Side-chain replacements in a minibinder against an mRNA interferase

The target is an mRNA interferase from Hyphomicrobiales: MTTTTPAEKRFEPGEVYWVDLDPVVGSEQGGRRPVLILSDESLHRISGRILVCPITSNRQFWPTKVIIPPGCVVSGALLTDQARMLDRARARRYIGRLPDDLTVRVKHRIAAYMGIAPTLEPEAP

The starting design is an 82-residue minibinder: GVVEKIKELLELAVENSPEIPNEESWKKQDKIGRKLVKLAKEAKEKGLKKEVIELVLKFIDKYGDNFFVAIKIYVISIILNN

Structure prediction before any mutation:
Amino acid sequence: MTTTTPAEKRFEPGEVYWVDLDPVVGSEQGGRRPVLILSDESLHRISGRILVCPITSNRQFWPTKVIIPPGCVVSGALLTDQARMLDRARARRYIGRLPDDLTVRVKHRIAAYMGIAPTLEPEAP
Amino acid sequence: GVVEKIKELLELAVENSPEIPNEESWKKQDKIGRKLVKLAKEAKEKGLKKEVIELVLKFIDKYGDNFFVAIKIYVISIILNN
Repeated sequence: MTTTTPAEKRFEPGEVYWVDLDPVVGSEQGGRRPVLILSDESLHRISGRILVCPITSNRQFWPTKVIIPPGCVVSGALLTDQARMLDRARARRYIGRLPDDLTVRVKHRIAAYMGIAPTLEPEAP
Repeated sequence: GVVEKIKELLELAVENSPEIPNEESWKKQDKIGRKLVKLAKEAKEKGLKKEVIELVLKFIDKYGDNFFVAIKIYVISIILNN
């Protein structure tokens, strides 16, 4: 049985993976967590990295959280202010996909935080 | 040149990344992001995509865990591949 992802595995925006996060600060940190893939081959091919948005089970309101709708492959909230780059090898297990419009909304919200709002270079519709 | 300006702005993004962001840090990052978008478009027009890619790879290696840097690099990658 081969459990490793082939070197040519493509990560697509909208996919959710279990990833191992470094035990950076004891809070958020260390341990396995579901993440939403935000990036595509434009980043993955040049860097070997994936841009991910962590998912928390804590649905308590916070301005930067995006609540995952009921009926999705995971439940909880997307921590849009904690997006970060990870080595693609850390994506251990595919969980499923979130709706495409949710993924686009998350990316646009993140871009808006940084003054690089969707009016700059929209992603493909 | 334009690549050096992109590097300086990414360095500035690193320097203005407090552990707990506040209104001031968000405003600074907003300014930096707007300038980076303009410069990335200029670099693409000038055929400097390769140089910018080499630069952002260094920042990903060192600062990929930094939210502000990661997002800016992602936007740069979109602009370069558009």

The site on the target combines helical residues (L43, I46, I110, Y113, M114, I116), strand residues (R49, L51, M85) and loops around D40, D81 and G115. Binder helix 4 covers the largely hydrophobic middle, while helix 2 meets the target's Y113 to G115 and helix 3 its I46, S47 and R49. All structures and binding outcomes here are computed, not measured in a laboratory.

Round 1. The replacements are W to F at position 26, where the tryptophan rests on target Y113 and M114, and S to I at position 77, where the serine grazes target S42 and L43. The verdict is greatly improved predicted binding over the start, and both are kept. Binder F26 retains target Y113, I77 lies against target S42, L43 and I46, and binder Y74 gains a hydrogen bond to the backbone of target D40. Isoleucine plausibly covers this hydrophobic patch better than serine, although neither replacement is tested alone.

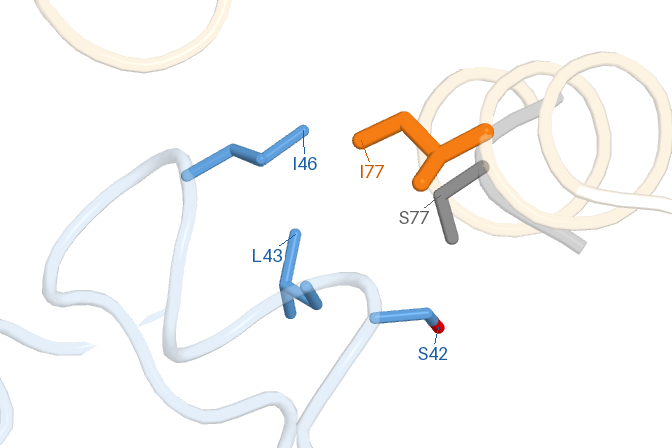
S to I at position 77, with the old side chain gray, the new one orange, and target S42, L43 and I46 blue. These views use one predicted model apiece and draw its polar contacts as dashes; a bond that most other predictions lack is treated as absent in the text.

Round 2. G to W at position 33 replaces a helix 2 glycine that just brushes target M114 and G115. This variant is predicted to be a severely impaired binder and is dropped. It cannot be placed reliably on the target, perhaps because an indole ring has no room so close to it.

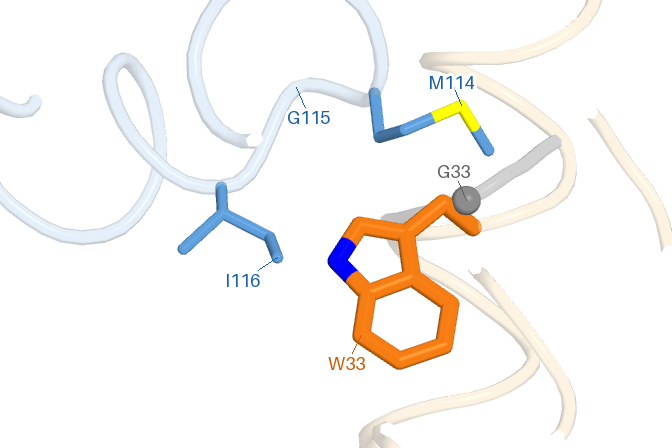
G to W at position 33, with target M114, G115 and I116.

Round 3. The binder is changed by F to E at position 67, where the ring in helix 4 touches target D81, Q82, A83, I110 and Y113. What follows is a large predicted impairment, so phenylalanine stays. No dependable bound arrangement emerges. Glutamate probably suffers both from burial among nonpolar groups and from repulsion by target D81.

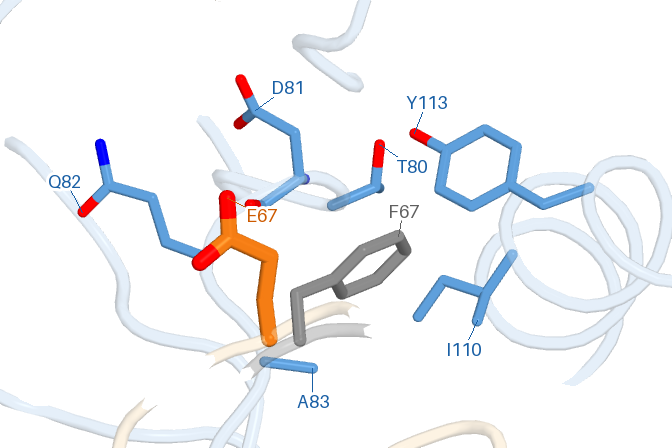
F to E at position 67, with target D81, Q82, A83, I110 and Y113.

Round 4. I to K at position 78 alters a helix 4 residue with no consistent target contact. The lysine form is predicted to perform better than the best design so far and is carried forward. It makes a salt bridge with target D40, while binder D30 gains contact with target M114. A long, positive side chain appears to exploit an acidic group that isoleucine cannot.

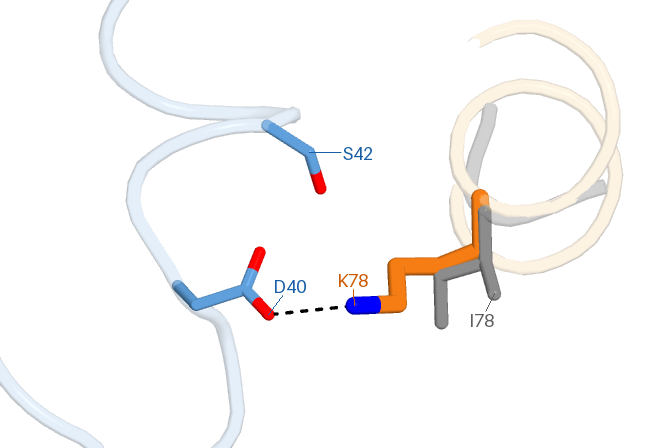
I to K at position 78, with target D40 and S42.

Round 5. I to L at position 60 changes a helix 3 residue lying against target R49 and M85. The verdict is reduced predicted binding, and isoleucine stays. Leucine keeps the same partners, but binder I73 loses target M85, suggesting that moving the side-chain branch disturbs the neighboring packing.

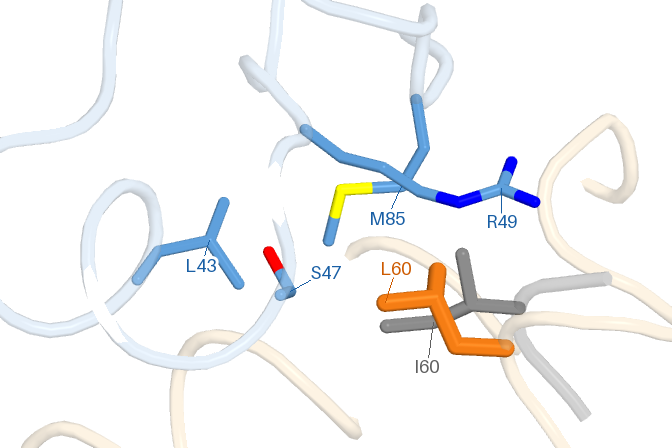
I to L at position 60, with target L43, S47, R49 and M85.

Round 6. Q to E at position 29 accompanies Y to F at position 74. The glutamine has no stable target partner, whereas the tyrosine touches target S39, L43 and L51 and hydrogen-bonds to the backbone and side chain of D40. The prediction is a much poorer binder, and neither replacement is kept. No reliable complex is modelled. Losing the hydroxyl that can bond to target D40 is a likely cause, though the added negative charge may contribute.

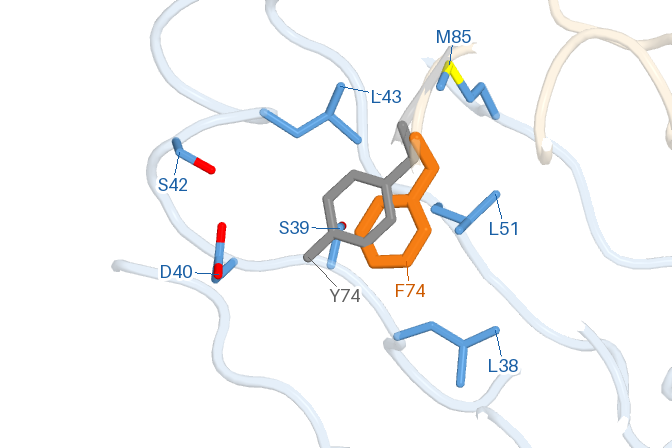
Y to F at position 74, with target S39, D40, L43 and L51.

Round 7. The binder is changed by I to W at position 60, again against target R49 and M85. Predicted binding falls sharply, and the replacement is discarded. The variant finds no convincing placement, probably because tryptophan is too bulky for this space.

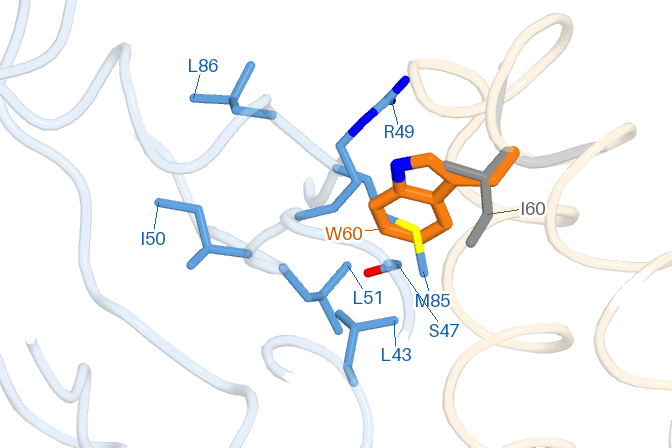
I to W at position 60, laid onto the earlier design's pose, with target S47, R49, L51 and M85.

Round 8. D to K at position 30 reverses the charge of a helix 2 residue touching target M114 and G115. This form is expected to outperform the best design so far and is adopted. Lysine keeps those partners and adds target Y113, while binder F67 gains target M114. Longer reach may help, as may removing a negative charge near the target's backbone carbonyls.

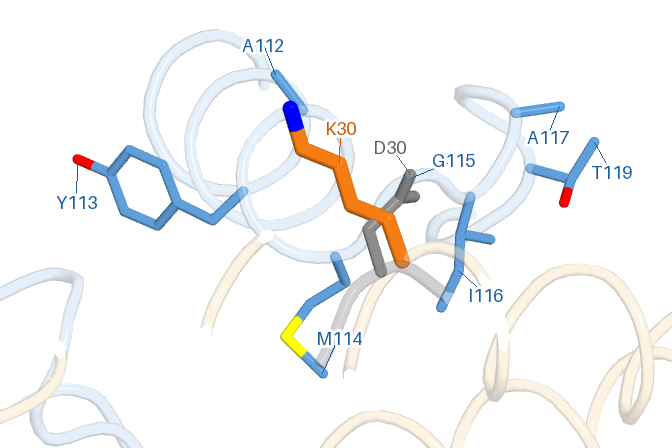
D to K at position 30, with target Y113, M114 and G115.

Round 9. R to P at position 34, where arginine skims target G115, is combined with I to L at position 60, against target R49 and M85. The verdict is essentially unchanged predicted binding, and neither is kept. Proline settles against target G115 and leucine keeps the isoleucine's partners, but binder I73 loses target M85 and binder I77 loses target S42. Proline may offset the cost of leucine seen in round 5, although the background has also changed.

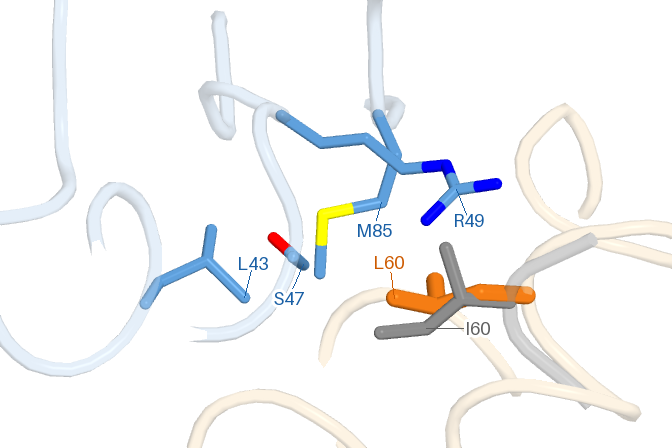
I to L at position 60, with target L43, S47, R49 and M85.

Round 10. F to L at position 68, which rests on target M114, comes with N to D at position 81, which lightly touches target S42 and R45. The variant is computed to be an impaired binder and is set aside. Leucine retains target M114, and aspartate contacts target S42 and forms a salt bridge with R45. However, binder F67 loses target I110 and binder A70 loses target R84, so lost central packing may outweigh a peripheral charge pair.

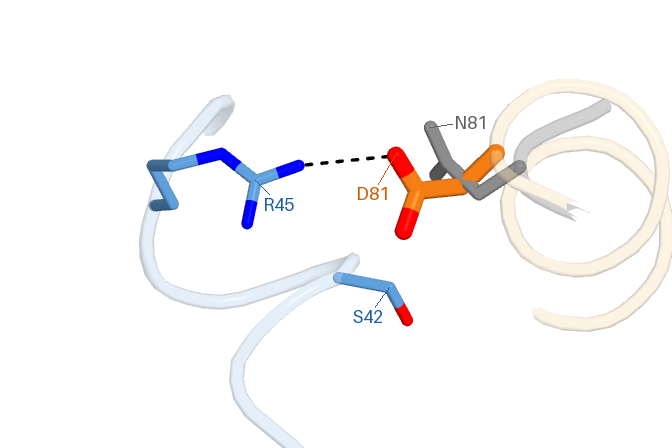
N to D at position 81, with target S42 and R45.

Round 11. The binder is changed by A to S at position 70, a helix 4 residue against target R84. No net effect on binding is predicted, and alanine stays. Serine touches target M85 instead, while binder F67 loses target Q82 and binder Y74 loses target L120. Either small side chain seems to fit.

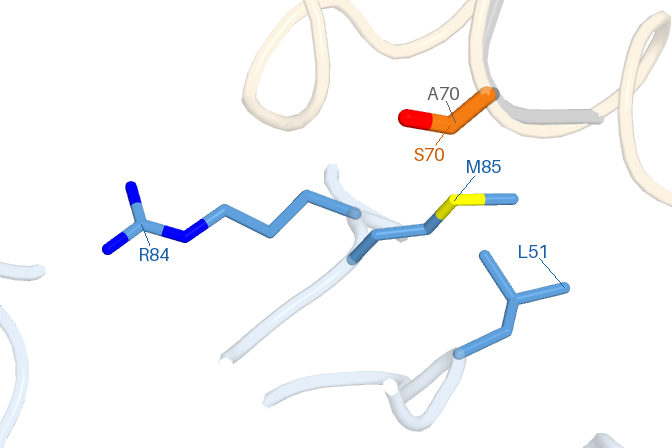
A to S at position 70, with target L51, R84 and M85.

Round 12. K to Q at position 30 neutralizes the residue lying along target Y113, M114 and G115. In prediction, this form performs on a par with the best design so far, which keeps lysine. Glutamine hydrogen-bonds to the backbone of target Y113 and still touches M114 and G115. A positive charge therefore seems unnecessary for the gain in round 8.

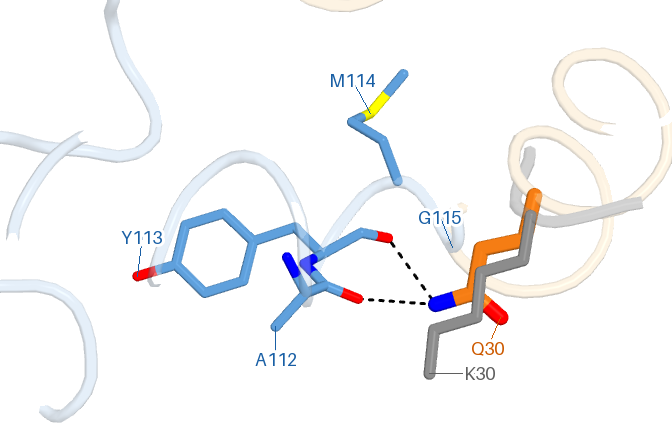
K to Q at position 30, with target Y113, M114 and G115.

Round 13. I to Q at position 60 puts a polar side chain where isoleucine meets target R49 and M85. The verdict is weaker predicted binding, and isoleucine remains. Glutamine keeps both partners and hydrogen-bonds to target S47, but binder L57 loses its contact with that serine. The new bond apparently does not repay the disturbed packing and the cost of taking an amide out of water.

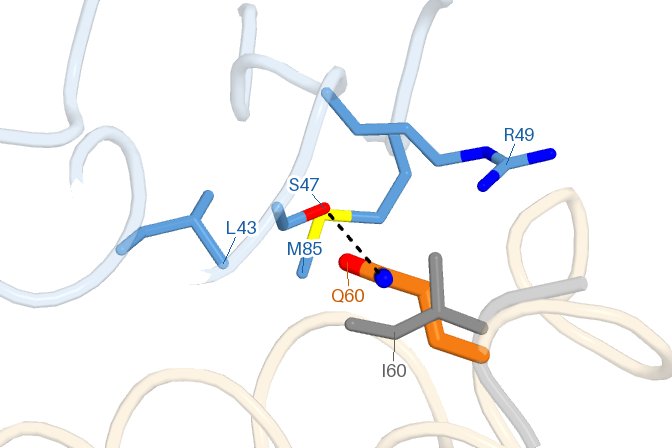
I to Q at position 60, with target S47, R49 and M85.

Round 14. F to R at position 67 is paired with Y to M at position 74. The phenylalanine touches target D81 to A83, I110 and M114; the tyrosine touches target S39, L43, L51 and L120 and bonds to D40. The result is a greatly impaired binder by prediction, and both are rejected. Arginine makes a salt bridge and a backbone hydrogen bond with target D81 but gives up A83 and I110, while methionine retains only target S39 and L51. Binder K30 also loses target Y113, and binder K72 loses target M114. The new polar bonds seem a poor exchange for the two rings.

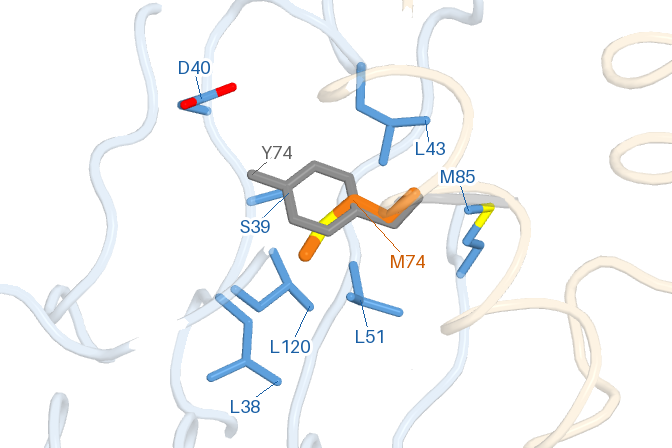
Y to M at position 74, with target S39, D40, L43, L51 and L120.

Round 15. The binder is changed by K to S at position 30, along target Y113 to G115, and Y to V at position 74, against target S39, D40, L43, L51 and L120. A predicted impairment follows, and neither is retained. Serine only grazes target M114 and G115, and valine keeps just target L43 and L51. Binder F67 and A70 lose target Q82 and R84, respectively. Both new side chains are probably too short, though their effects cannot be separated.

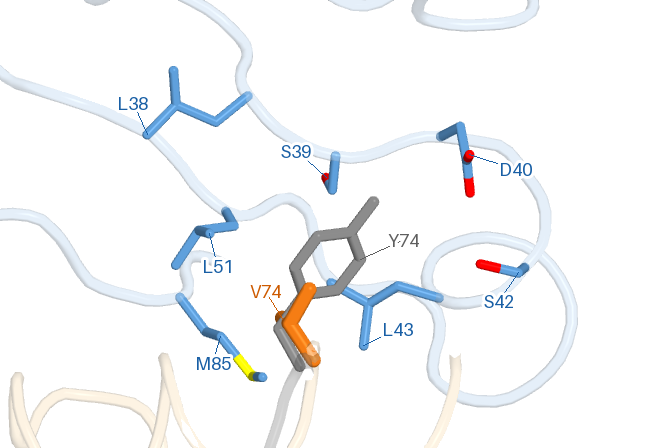
Y to V at position 74, with target S39, D40, L43 and L51.

Round 16. F to Y at position 68 adds a hydroxyl to the ring resting on target M114. This form is expected to bind about as well as the best design so far and is not adopted. The ring keeps its partner, binder Q29 also reaches target M114, and binder V75 and I79 meet target T119. The contacts do not explain why these additions bring no gain.

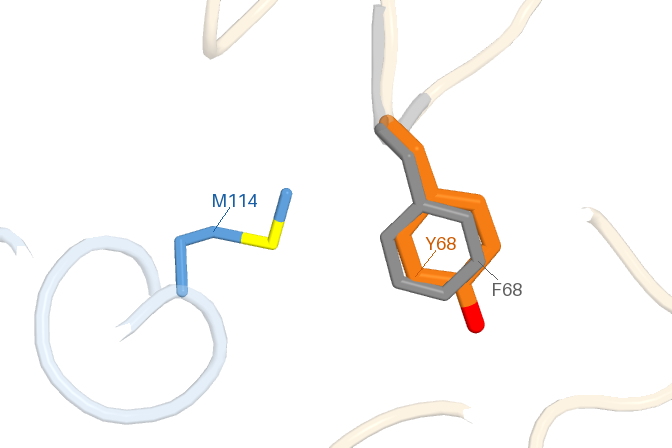
F to Y at position 68, with target M114.

Round 17. I to V at position 71 and V to A at position 75 shorten two helix 4 residues, the first touching target L51, I110 and M114, the second target I116. The verdict is improved predicted binding, and both are kept. Each retains its partners, and binder V71 adds target I116. Binder F26 and Q29 gain target M114, and binder R34 forms a backbone-to-backbone hydrogen bond with target G115, while binder K30, F67 and K72 lose target Y113, Q82 and M114, respectively. Together, the smaller side chains may let helix 2 settle more closely.

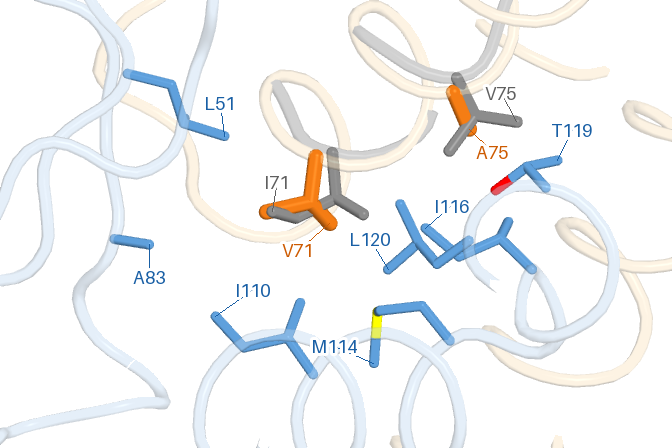
I to V at position 71 and V to A at position 75, with target L51, I110, M114 and I116.

The best design overall comes from round 17 and is predicted to bind far better than the start, carrying F26, K30, V71, A75, I77 and K78: GVVEKIKELLELAVENSPEIPNEESFKKQKKIGRKLVKLAKEAKEKGLKKEVIELVLKFIDKYGDNFFVAVKIYAIIKILNN

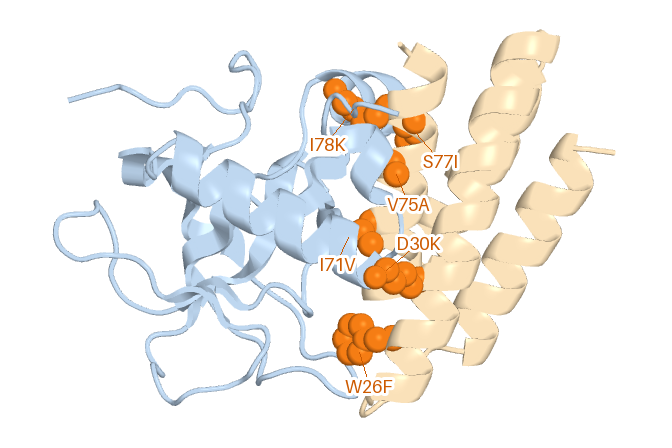
The final complex, with the target pale blue, the binder pale orange, and side chains that differ from the start as orange spheres.

The predictions favor an interface carried by binder helix 4, with phenylalanine at 67 against target A83, I110 and M114, and tyrosine at 74 spanning target L43 and L51 while bonding to D40. They also favor lysine at 78 for target D40 and, on the evidence of paired replacements, phenylalanine at 26, a hydrophobic residue at 77 and small nonpolar residues at 71 and 75. On the flanks, position 60 does best with isoleucine, and position 30 with a long, nonacidic side chain such as lysine or glutamine. They disfavor bulk at 33 or 60, charge at 67, removing the tyrosine at 74, and polar bonds gained at the expense of hydrophobic packing.